The target is replication protein RepA from the TACK group.

Target sequence: MRISVISEIYPGQKALLIGIVVQSLENYIIVDDGTGKARVYSDQASKFRPKTPVLVAGMVRSAEEGMREIEAEAVVDVSGISLKDLSEVRVLMAKVYDIEREMMRRDVR

Starting binder sequence: MKELEKLKEKYKKKIDKATSEEELDKIFEEIFKEFNEVAKKNPELASKALVDFAKLVYYLQENARKNFKKPPTIAGIEAGITLIIFLSR

Co-folded model of the target and the binder:
Amino acid sequence: MRISVISEIYPGQKALLIGIVVQSLENYIIVDDGTGKARVYSDQASKFRPKTPVLVAGMVRSAEEGMREIEAEAVVDVSGISLKDLSEVRVLMAKVYDIEREMMRRDVR
Amino acid sequence: MKELEKLKEKYKKKIDKATSEEELDKIFEEIFKEFNEVAKKNPELASKALVDFAKLVYYLQENARKNFKKPPTIAGIEAGITLIIFLSR
Repeated sequence: MRISVISEIYPGQKALLIGIVVQSLENYIIVDDGTGKARVYSDQASKFRPKTPVLVAGMVRSAEEGMREIEAEAVVDVSGISLKDLSEVRVLMAKVYDIEREMMRRDVR
Repeated sequence: MKELEKLKEKYKKKIDKATSEEELDKIFEEIFKEFNEVAKKNPELASKALVDFAKLVYYLQENARKNFKKPPTIAGIEAGITLIIFLSR
């Protein structure tokens, strides 16, 4: 599971997303991370209010037709972590992922 | 004296002294546990602890790539970051 952007997720992927709740309904929230919007299904969906920063861990159901759908394993309110710090973590992890990707290319499994 | 600053310095030194990929894997597990405990006990430090954890992870991986011709497998880094975020909440 890796920190991903909504525009780049694909069906069957386990994704970790960081974004803002823009709509909250009984069975799902709409999360926007600046690259796209995703519908995130969760039985806890209604407790997340609009404008809440969240971390979403889940399985990508669909990424076609302009709406990405995710079956959430967890949705976490990250209001206590500043947007600056979250952005810095995303940058640091992108660098780590580049190193890991190089290692995976060398390792034929 | 800040608890996070002590942890950062401690683990930078441990990473610098590591002589094998296996030793780096053990150091990562220690970093994960220590930073998780700080975030859990001190919710007001969770944001800084997450950033400092990510910085140490990058430092560790960069060290592995530069100093060992066979960089270690650290597939648990993503899981570690996820757990710190969940446990700090």

All structures and binding effects described here are computed, and none has been measured.

The first design applies S47K/E78G/R89F to the starting binder. Binder Ser47 rests on target Ile81 and hydrogen-bonds to Asp85 and the backbone of Ser82. Binder Glu78 contacts target Met1 and Tyr97 and forms a salt bridge with Arg2, while binder Arg89 lies against target Val76. The variant is predicted to bind worse. No reliable complex emerges, and the loss cannot be assigned to any one edit.

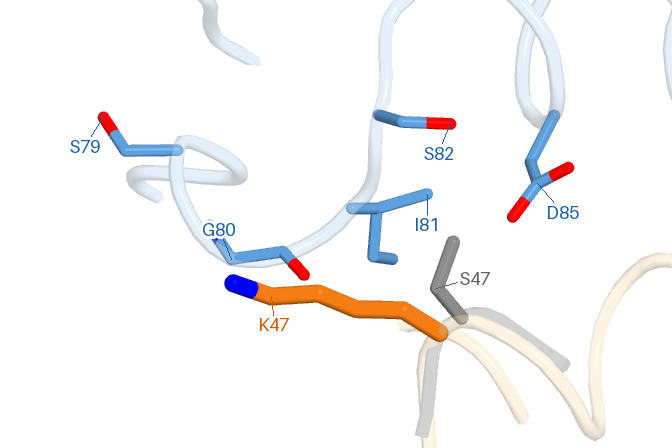
S47K, overlaid on the earlier pose near target Ile81, Ser82 and Asp85, with the old side chain gray, the new one orange and target residues blue. Here and below, any dashes link polar atoms that lie close in one sampled model; some don't hold up in repeat predictions, and the text doesn't count them.

The starting binder next receives P72H/I85S. Its Pro72 has no persistent partner, and its Ile85 touches target Leu55. Predicted binding is essentially unchanged. Neither new residue holds a contact, but the binder shifts, reaching target Ile3, Met93 and Glu100 through other residues and letting go of Arg2. The Leu55 contact may be dispensable, or these gains may offset its loss.

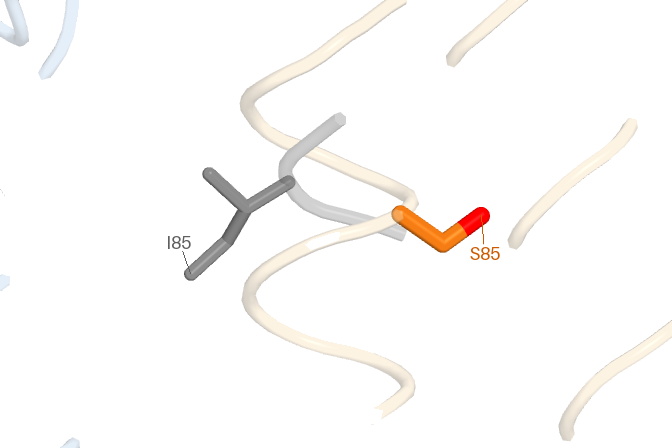
I85S, with the old binder overlaid on the new pose and no target residue near enough to draw.

S47E/Y58K alters the hydrogen-bonding serine again, along with binder Tyr58, which lies across Leu92, Lys95 and Val96 on a target helix. This design comes out far behind in the prediction, with no dependable pose. Glutamate would bring negative charge toward target Asp85, and lysine would trade a broad ring for a positive charge near target Lys95. Either could be responsible.

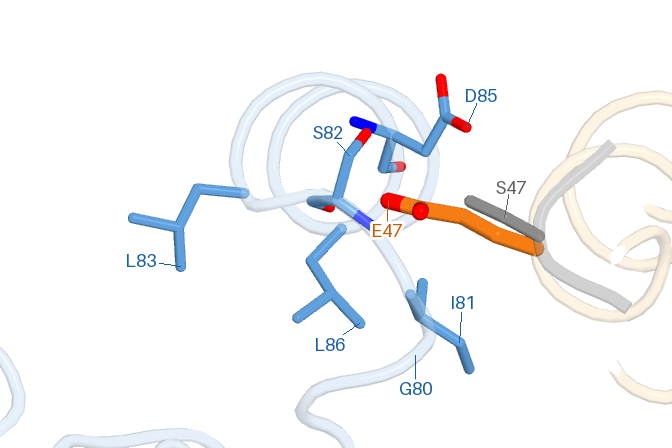
S47E, overlaid on the earlier pose beside target Ile81, Ser82 and Asp85.

S47D/L50F pairs another replacement of the serine with an edit to binder Leu50, which sits against target Ile81 and Val89. The pair is expected to reduce affinity sharply. The calculation finds no convincing arrangement of the chains. Aspartate may repel target Asp85, and phenylalanine may be too bulky for the leucine's space.

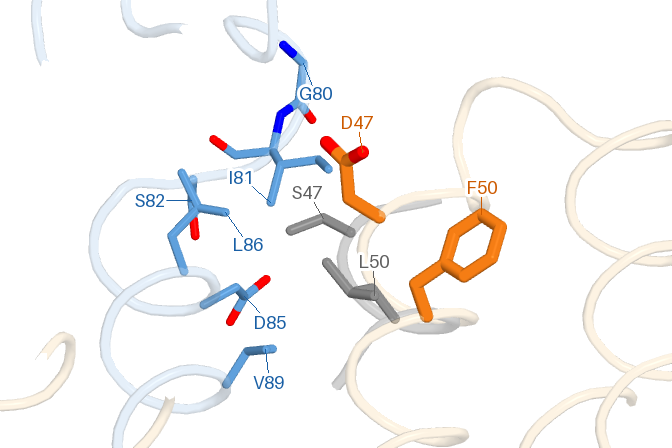
S47D/L50F, overlaid on the earlier pose near target Ile81, Ser82, Asp85 and Val89.

G80I adds a side chain in the binder's fourth helix, where Gly80 makes no lasting target contact. The edit is predicted to bind more tightly, and this becomes the working design. The new isoleucine meets target Met93, probably burying hydrophobic surface that glycine could not cover. The pose also adjusts: binder Gln61 and the backbone of Gly76 hydrogen-bond to target Glu100, binder Pro72 reaches target Met103, and the contact with target Arg2 is lost.

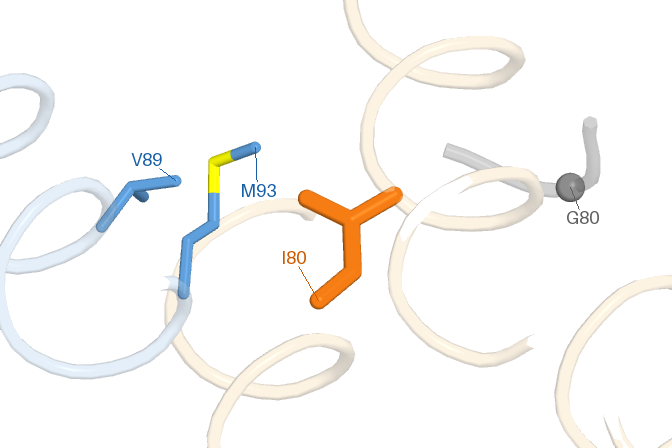
G80I near target Val89 and Met93, with the old binder overlaid on the new pose.

On this background, S47D/K48T replaces binder Ser47, still bonded to target Ser82 and Asp85, and binder Lys48, which only grazes Asp85. The calculation strongly disfavors the combination and yields no trustworthy pose. Since the lysine has so little contact, the serine edit is the likelier cause.

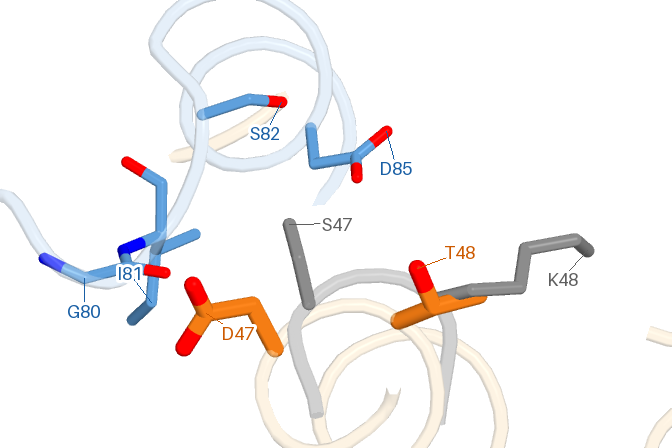
S47D/K48T, overlaid on the earlier pose beside target Gly80, Ile81, Ser82 and Asp85.

F68M changes a binder loop residue that just brushes target Arg106. It leaves expected affinity about where it was, and the working design stands. Methionine is equally peripheral, suggesting that the ring contributes little. A new contact between binder Arg65 and target Glu102 brings no evident benefit.

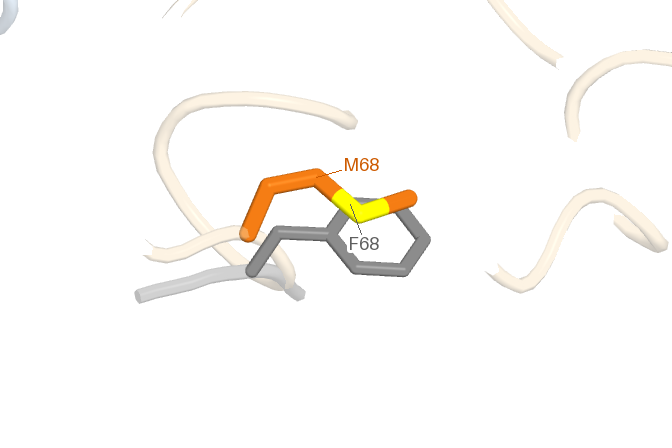
F68M, with no target residue within drawing range.

The next design is A46K/R65L/P71K. Binder Ala46 has no regular partner, and binder Pro71 touches target Met103. Binder Arg65 lies on target Ile99 and Met103 and forms a salt bridge with Glu102, but also sits close to the like charge of Arg106. The variant comes out ahead in the prediction, and all three edits enter the working design. Lys46 reaches target Gly80, Lys71 keeps the Met103 contact, and Leu65 fits against target Ile99, Glu102, Met103 and Arg106. Binder Ser47 gains a further hydrogen bond to target Ser82, while binder Tyr58 leaves target Leu92. Leucine plausibly suits the nonpolar patch and relieves repulsion from Arg106, although its share of the gain is not isolated.

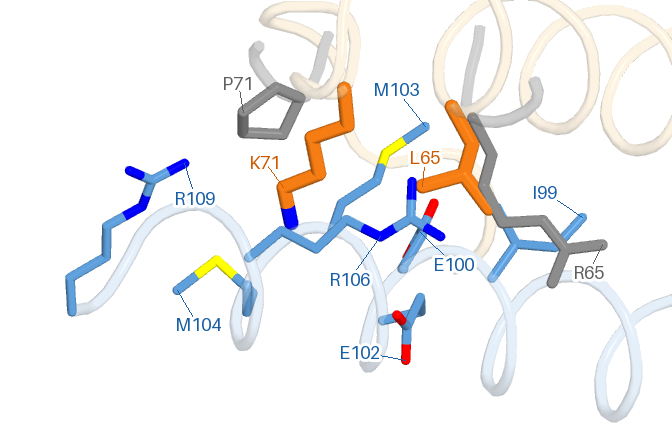
R65L and P71K among target Ile99, Glu102, Met103 and Arg106.

V51S/Y58K targets two residues of the binder's third helix. Val51 rests against target Asp85 and Glu88, and Tyr58 now covers target Lys95, Val96 and Ile99. The design is predicted to bind much more weakly, and no stable placement is found. Both edits remove nonpolar bulk from the contact face. Y58K has now appeared in separate large losses, but never by itself.

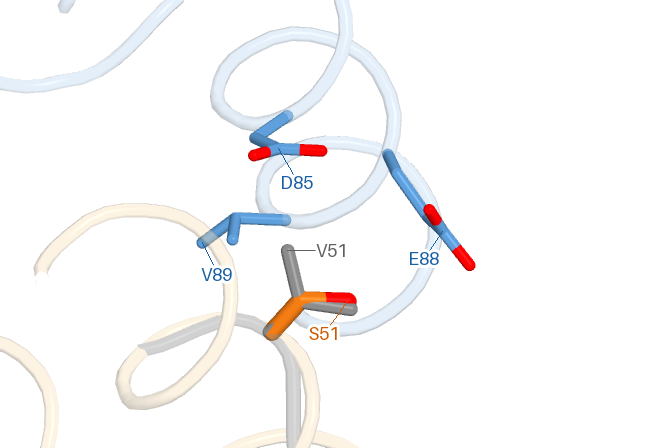
V51S, overlaid on the earlier pose next to target Asp85, Glu88 and Val89.

L50M is a lone, chemically mild edit to the binder leucine that contacts target Ile81 and Val89. The result is a large drop in predicted affinity, with no credible pose. Methionine is hydrophobic too, so shape probably matters here. Leucine's compact branch may fill the site in a way that neither a flexible chain nor the earlier phenylalanine ring can.

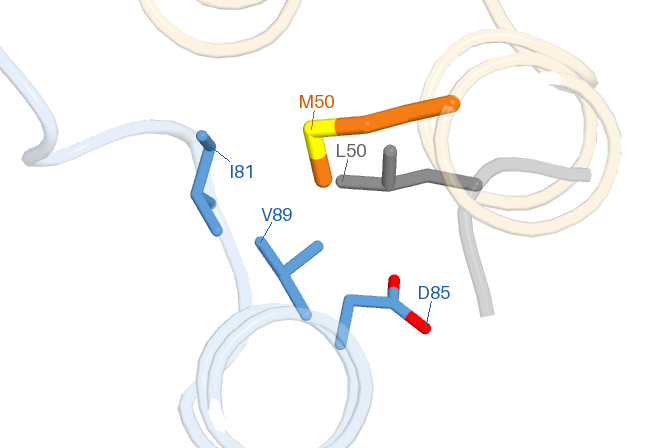
L50M beside target Ile81, Asp85 and Val89.

In Q61H/I85T, the residues replaced are binder Gln61, which touches target Ile99 and hydrogen-bonds to Glu100, and binder Ile85, which touches target Leu55. This design is disfavored by the calculation. Histidine keeps the glutamine's contacts and adds target Val96, whereas threonine leaves Leu55 and only skims target Val76. Binder Ser88 gains a hydrogen bond to the backbone of target Asp77, and Ser47 loses its extra bond to Ser82. The contacts give no clear explanation, particularly as losing Leu55 was tolerated earlier.

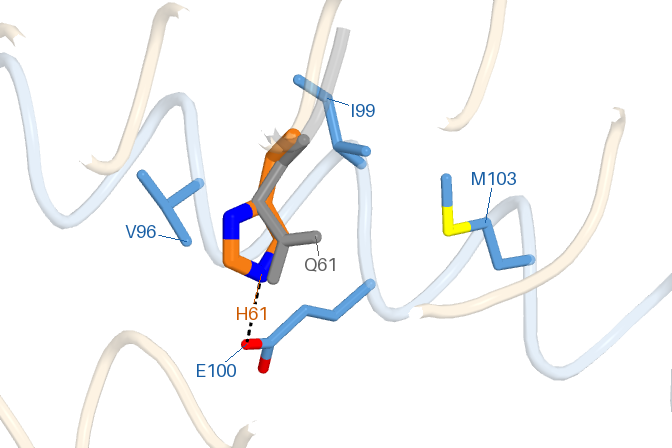
Q61H among target Val96, Ile99, Glu100 and Met103.

V51A, made alone, trims the binder valine lying against target Asp85 and Glu88. It is predicted to bind far worse. The complex can no longer be placed with confidence. Although its partners are acidic, valine probably packs against the carbon portions of their side chains, which both alanine and serine would be too small to do well.

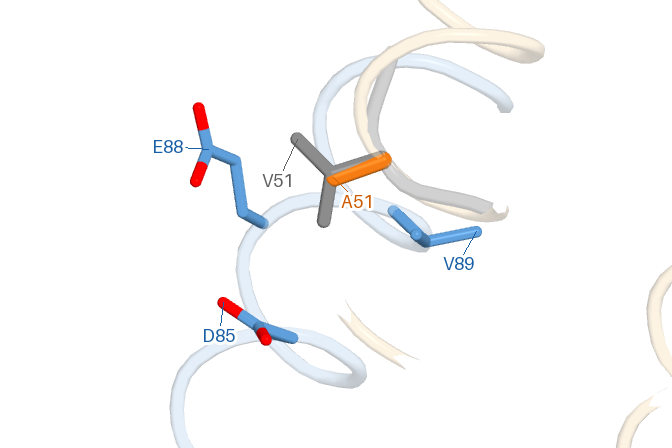
V51A, overlaid on the earlier pose near target Asp85, Glu88 and Val89.

S47D is then tested by itself, replacing the binder serine that hydrogen-bonds to target Ser82 and Asp85. It falls far behind the working design in the prediction and gives no reliable pose. This edit alone could thus account for the earlier losses that included it. Lysine, glutamate and aspartate at this position all accompany weaker predicted binding, so charge repulsion is unlikely to be the whole story. The site seems to need a small, neutral hydroxyl that can donate a hydrogen bond.

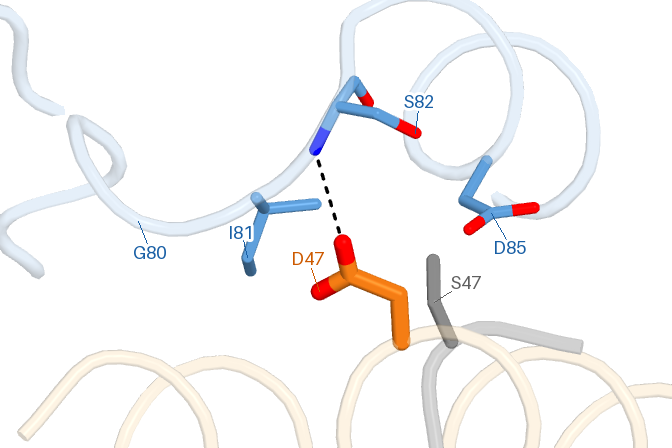
S47D beside target Gly80, Ile81, Ser82 and Asp85.

Q61E/I81V changes binder Gln61, with its contact to target Ile99 and hydrogen bond to Glu100, and binder Ile81, which touches target Leu16 and Met93. Together the edits are expected to enhance affinity, and both join the working design. Valine retains only Leu16. Glutamate lies against Ile99 and Glu100, exchanging the hydrogen bond for a nearby like charge, and Ser47 loses its extra bond to Ser82. These contacts do not explain the gain, and neither edit can be credited separately.

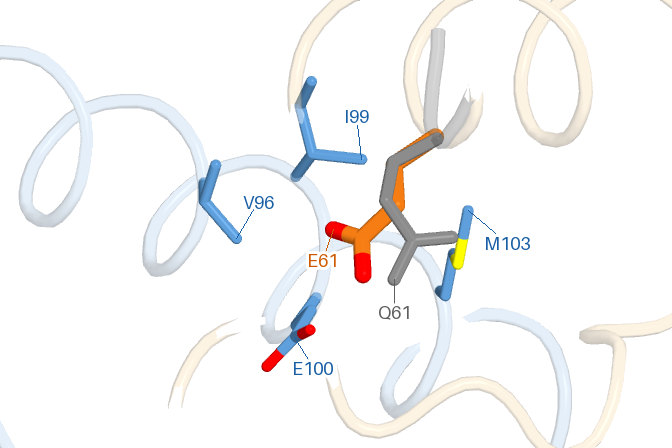
Q61E among target Val96, Ile99, Glu100 and Met103.

F35Y/K55E/K69P follows. Binder Phe35 has no sustained target contact, Lys55 forms a salt bridge with target Glu88 and rests on Leu92, and Lys69 lightly touches target Arg106. The prediction shows no appreciable change, and the edits are not kept. Tyr35 stays clear of the target, Pro69 remains marginal, and Glu55 loses the salt bridge and scarcely reaches Leu92. That bridge appears to be worth little, perhaps because it is exposed to water.

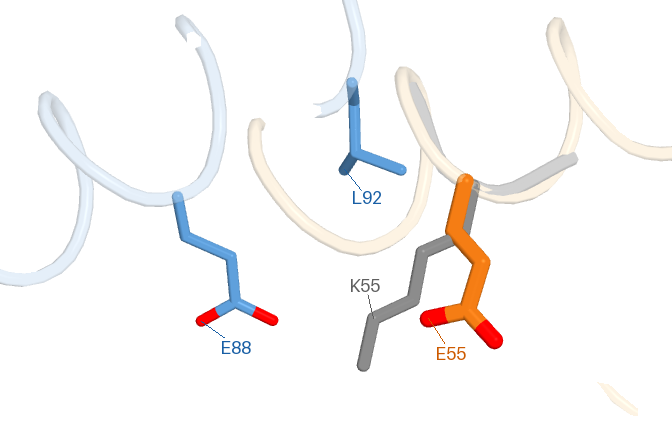
K55E near target Glu88 and Leu92.

F35Y on its own adds a hydroxyl to a ring in the binder's second helix that has no steady target partner. It is neither favored nor disfavored by the calculation. Tyrosine makes no lasting contact either, so it is unlikely to have masked a cost of K55E in the previous design.

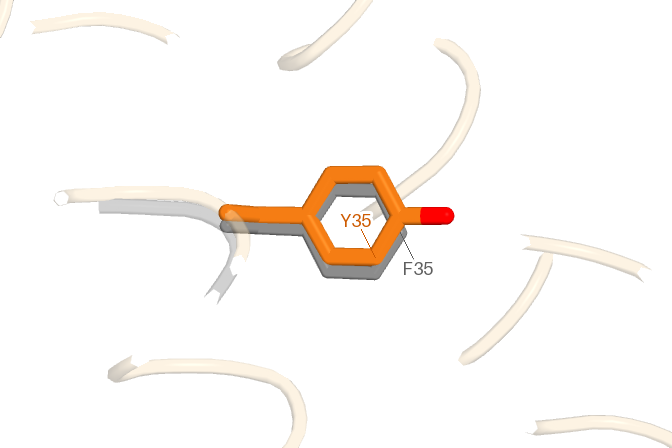
F35Y, with no target residue close enough to show.

N36F/E61R/K71V replaces binder Asn36, which has no consistent contact, Glu61, which lies against target Ile99 and Glu100, and Lys71, which now touches target Asp107. The variant is predicted to bind more weakly. Phe36 finds no partner, Arg61 forms a salt bridge with Glu100, and Val71 contacts target Met103, Met104 and Asp107. The backbone of binder Leu65, however, loses a hydrogen bond to target Arg106. The cause is unresolved, but an added salt bridge and broader contact evidently do not guarantee a better prediction.

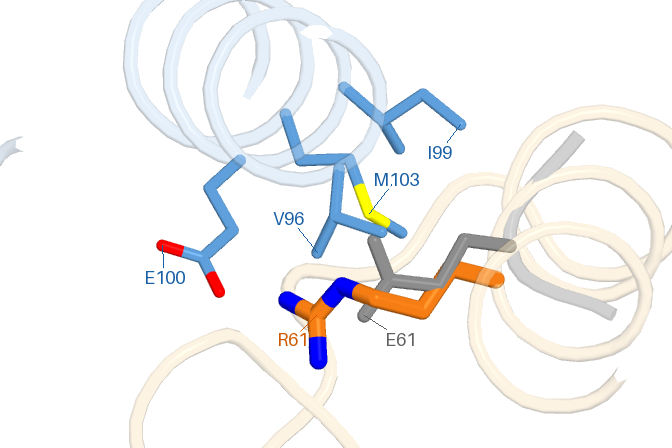
E61R among target Val96, Ile99, Glu100 and Met103.

The best design overall carries A46K/Q61E/R65L/P71K/G80I/I81V. It is predicted to bind far better than the starting binder, with a confidently modelled interface.

Its sequence is: MKELEKLKEKYKKKIDKATSEEELDKIFEEIFKEFNEVAKKNPELKSKALVDFAKLVYYLEENALKNFKKKPTIAGIEAIVTLIIFLSR

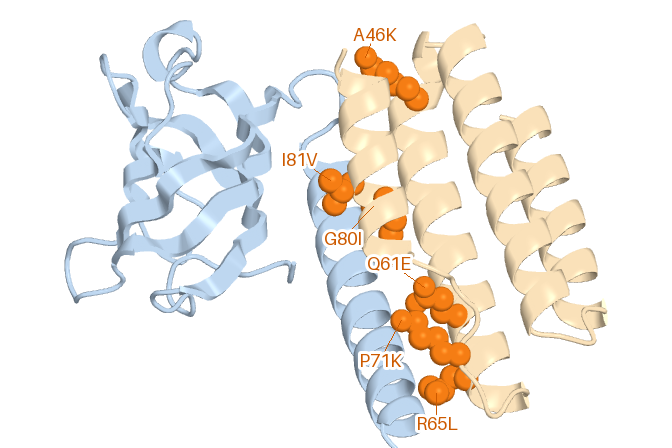
The whole final complex, with the target pale blue, the binder pale orange and side chains that differ from the start as orange spheres.

The predictions favor a binder that fits closely along the target from Ile81 to Arg106. The most sensitive positions lie together on the binder's third helix: a small hydrogen-bonding serine at 47 for target Ser82 and Asp85, a leucine at 50 for target Ile81 and Val89, and a valine at 51 against target Asp85 and Glu88. Farther along, the favored designs keep an aromatic residue at binder position 58 over target Lys95, Val96 and Ile99. A hydrophobic side chain at binder position 80, facing target Met93, is the one gain traced to a single edit. Leu65 near target Ile99 and Met103, along with binder Lys46, Glu61, Lys71 and Val81, is favored only as part of a combination.

The calculations argue against a charged residue at binder position 47, a different hydrophobic shape at 50, a smaller side chain at 51 and, less certainly, lysine at 58. The edits tried at 35, 55, 68 and 69 make little difference. On this acidic surface, the predictions appear to reward snug packing and a well-placed hydroxyl more than salt bridges.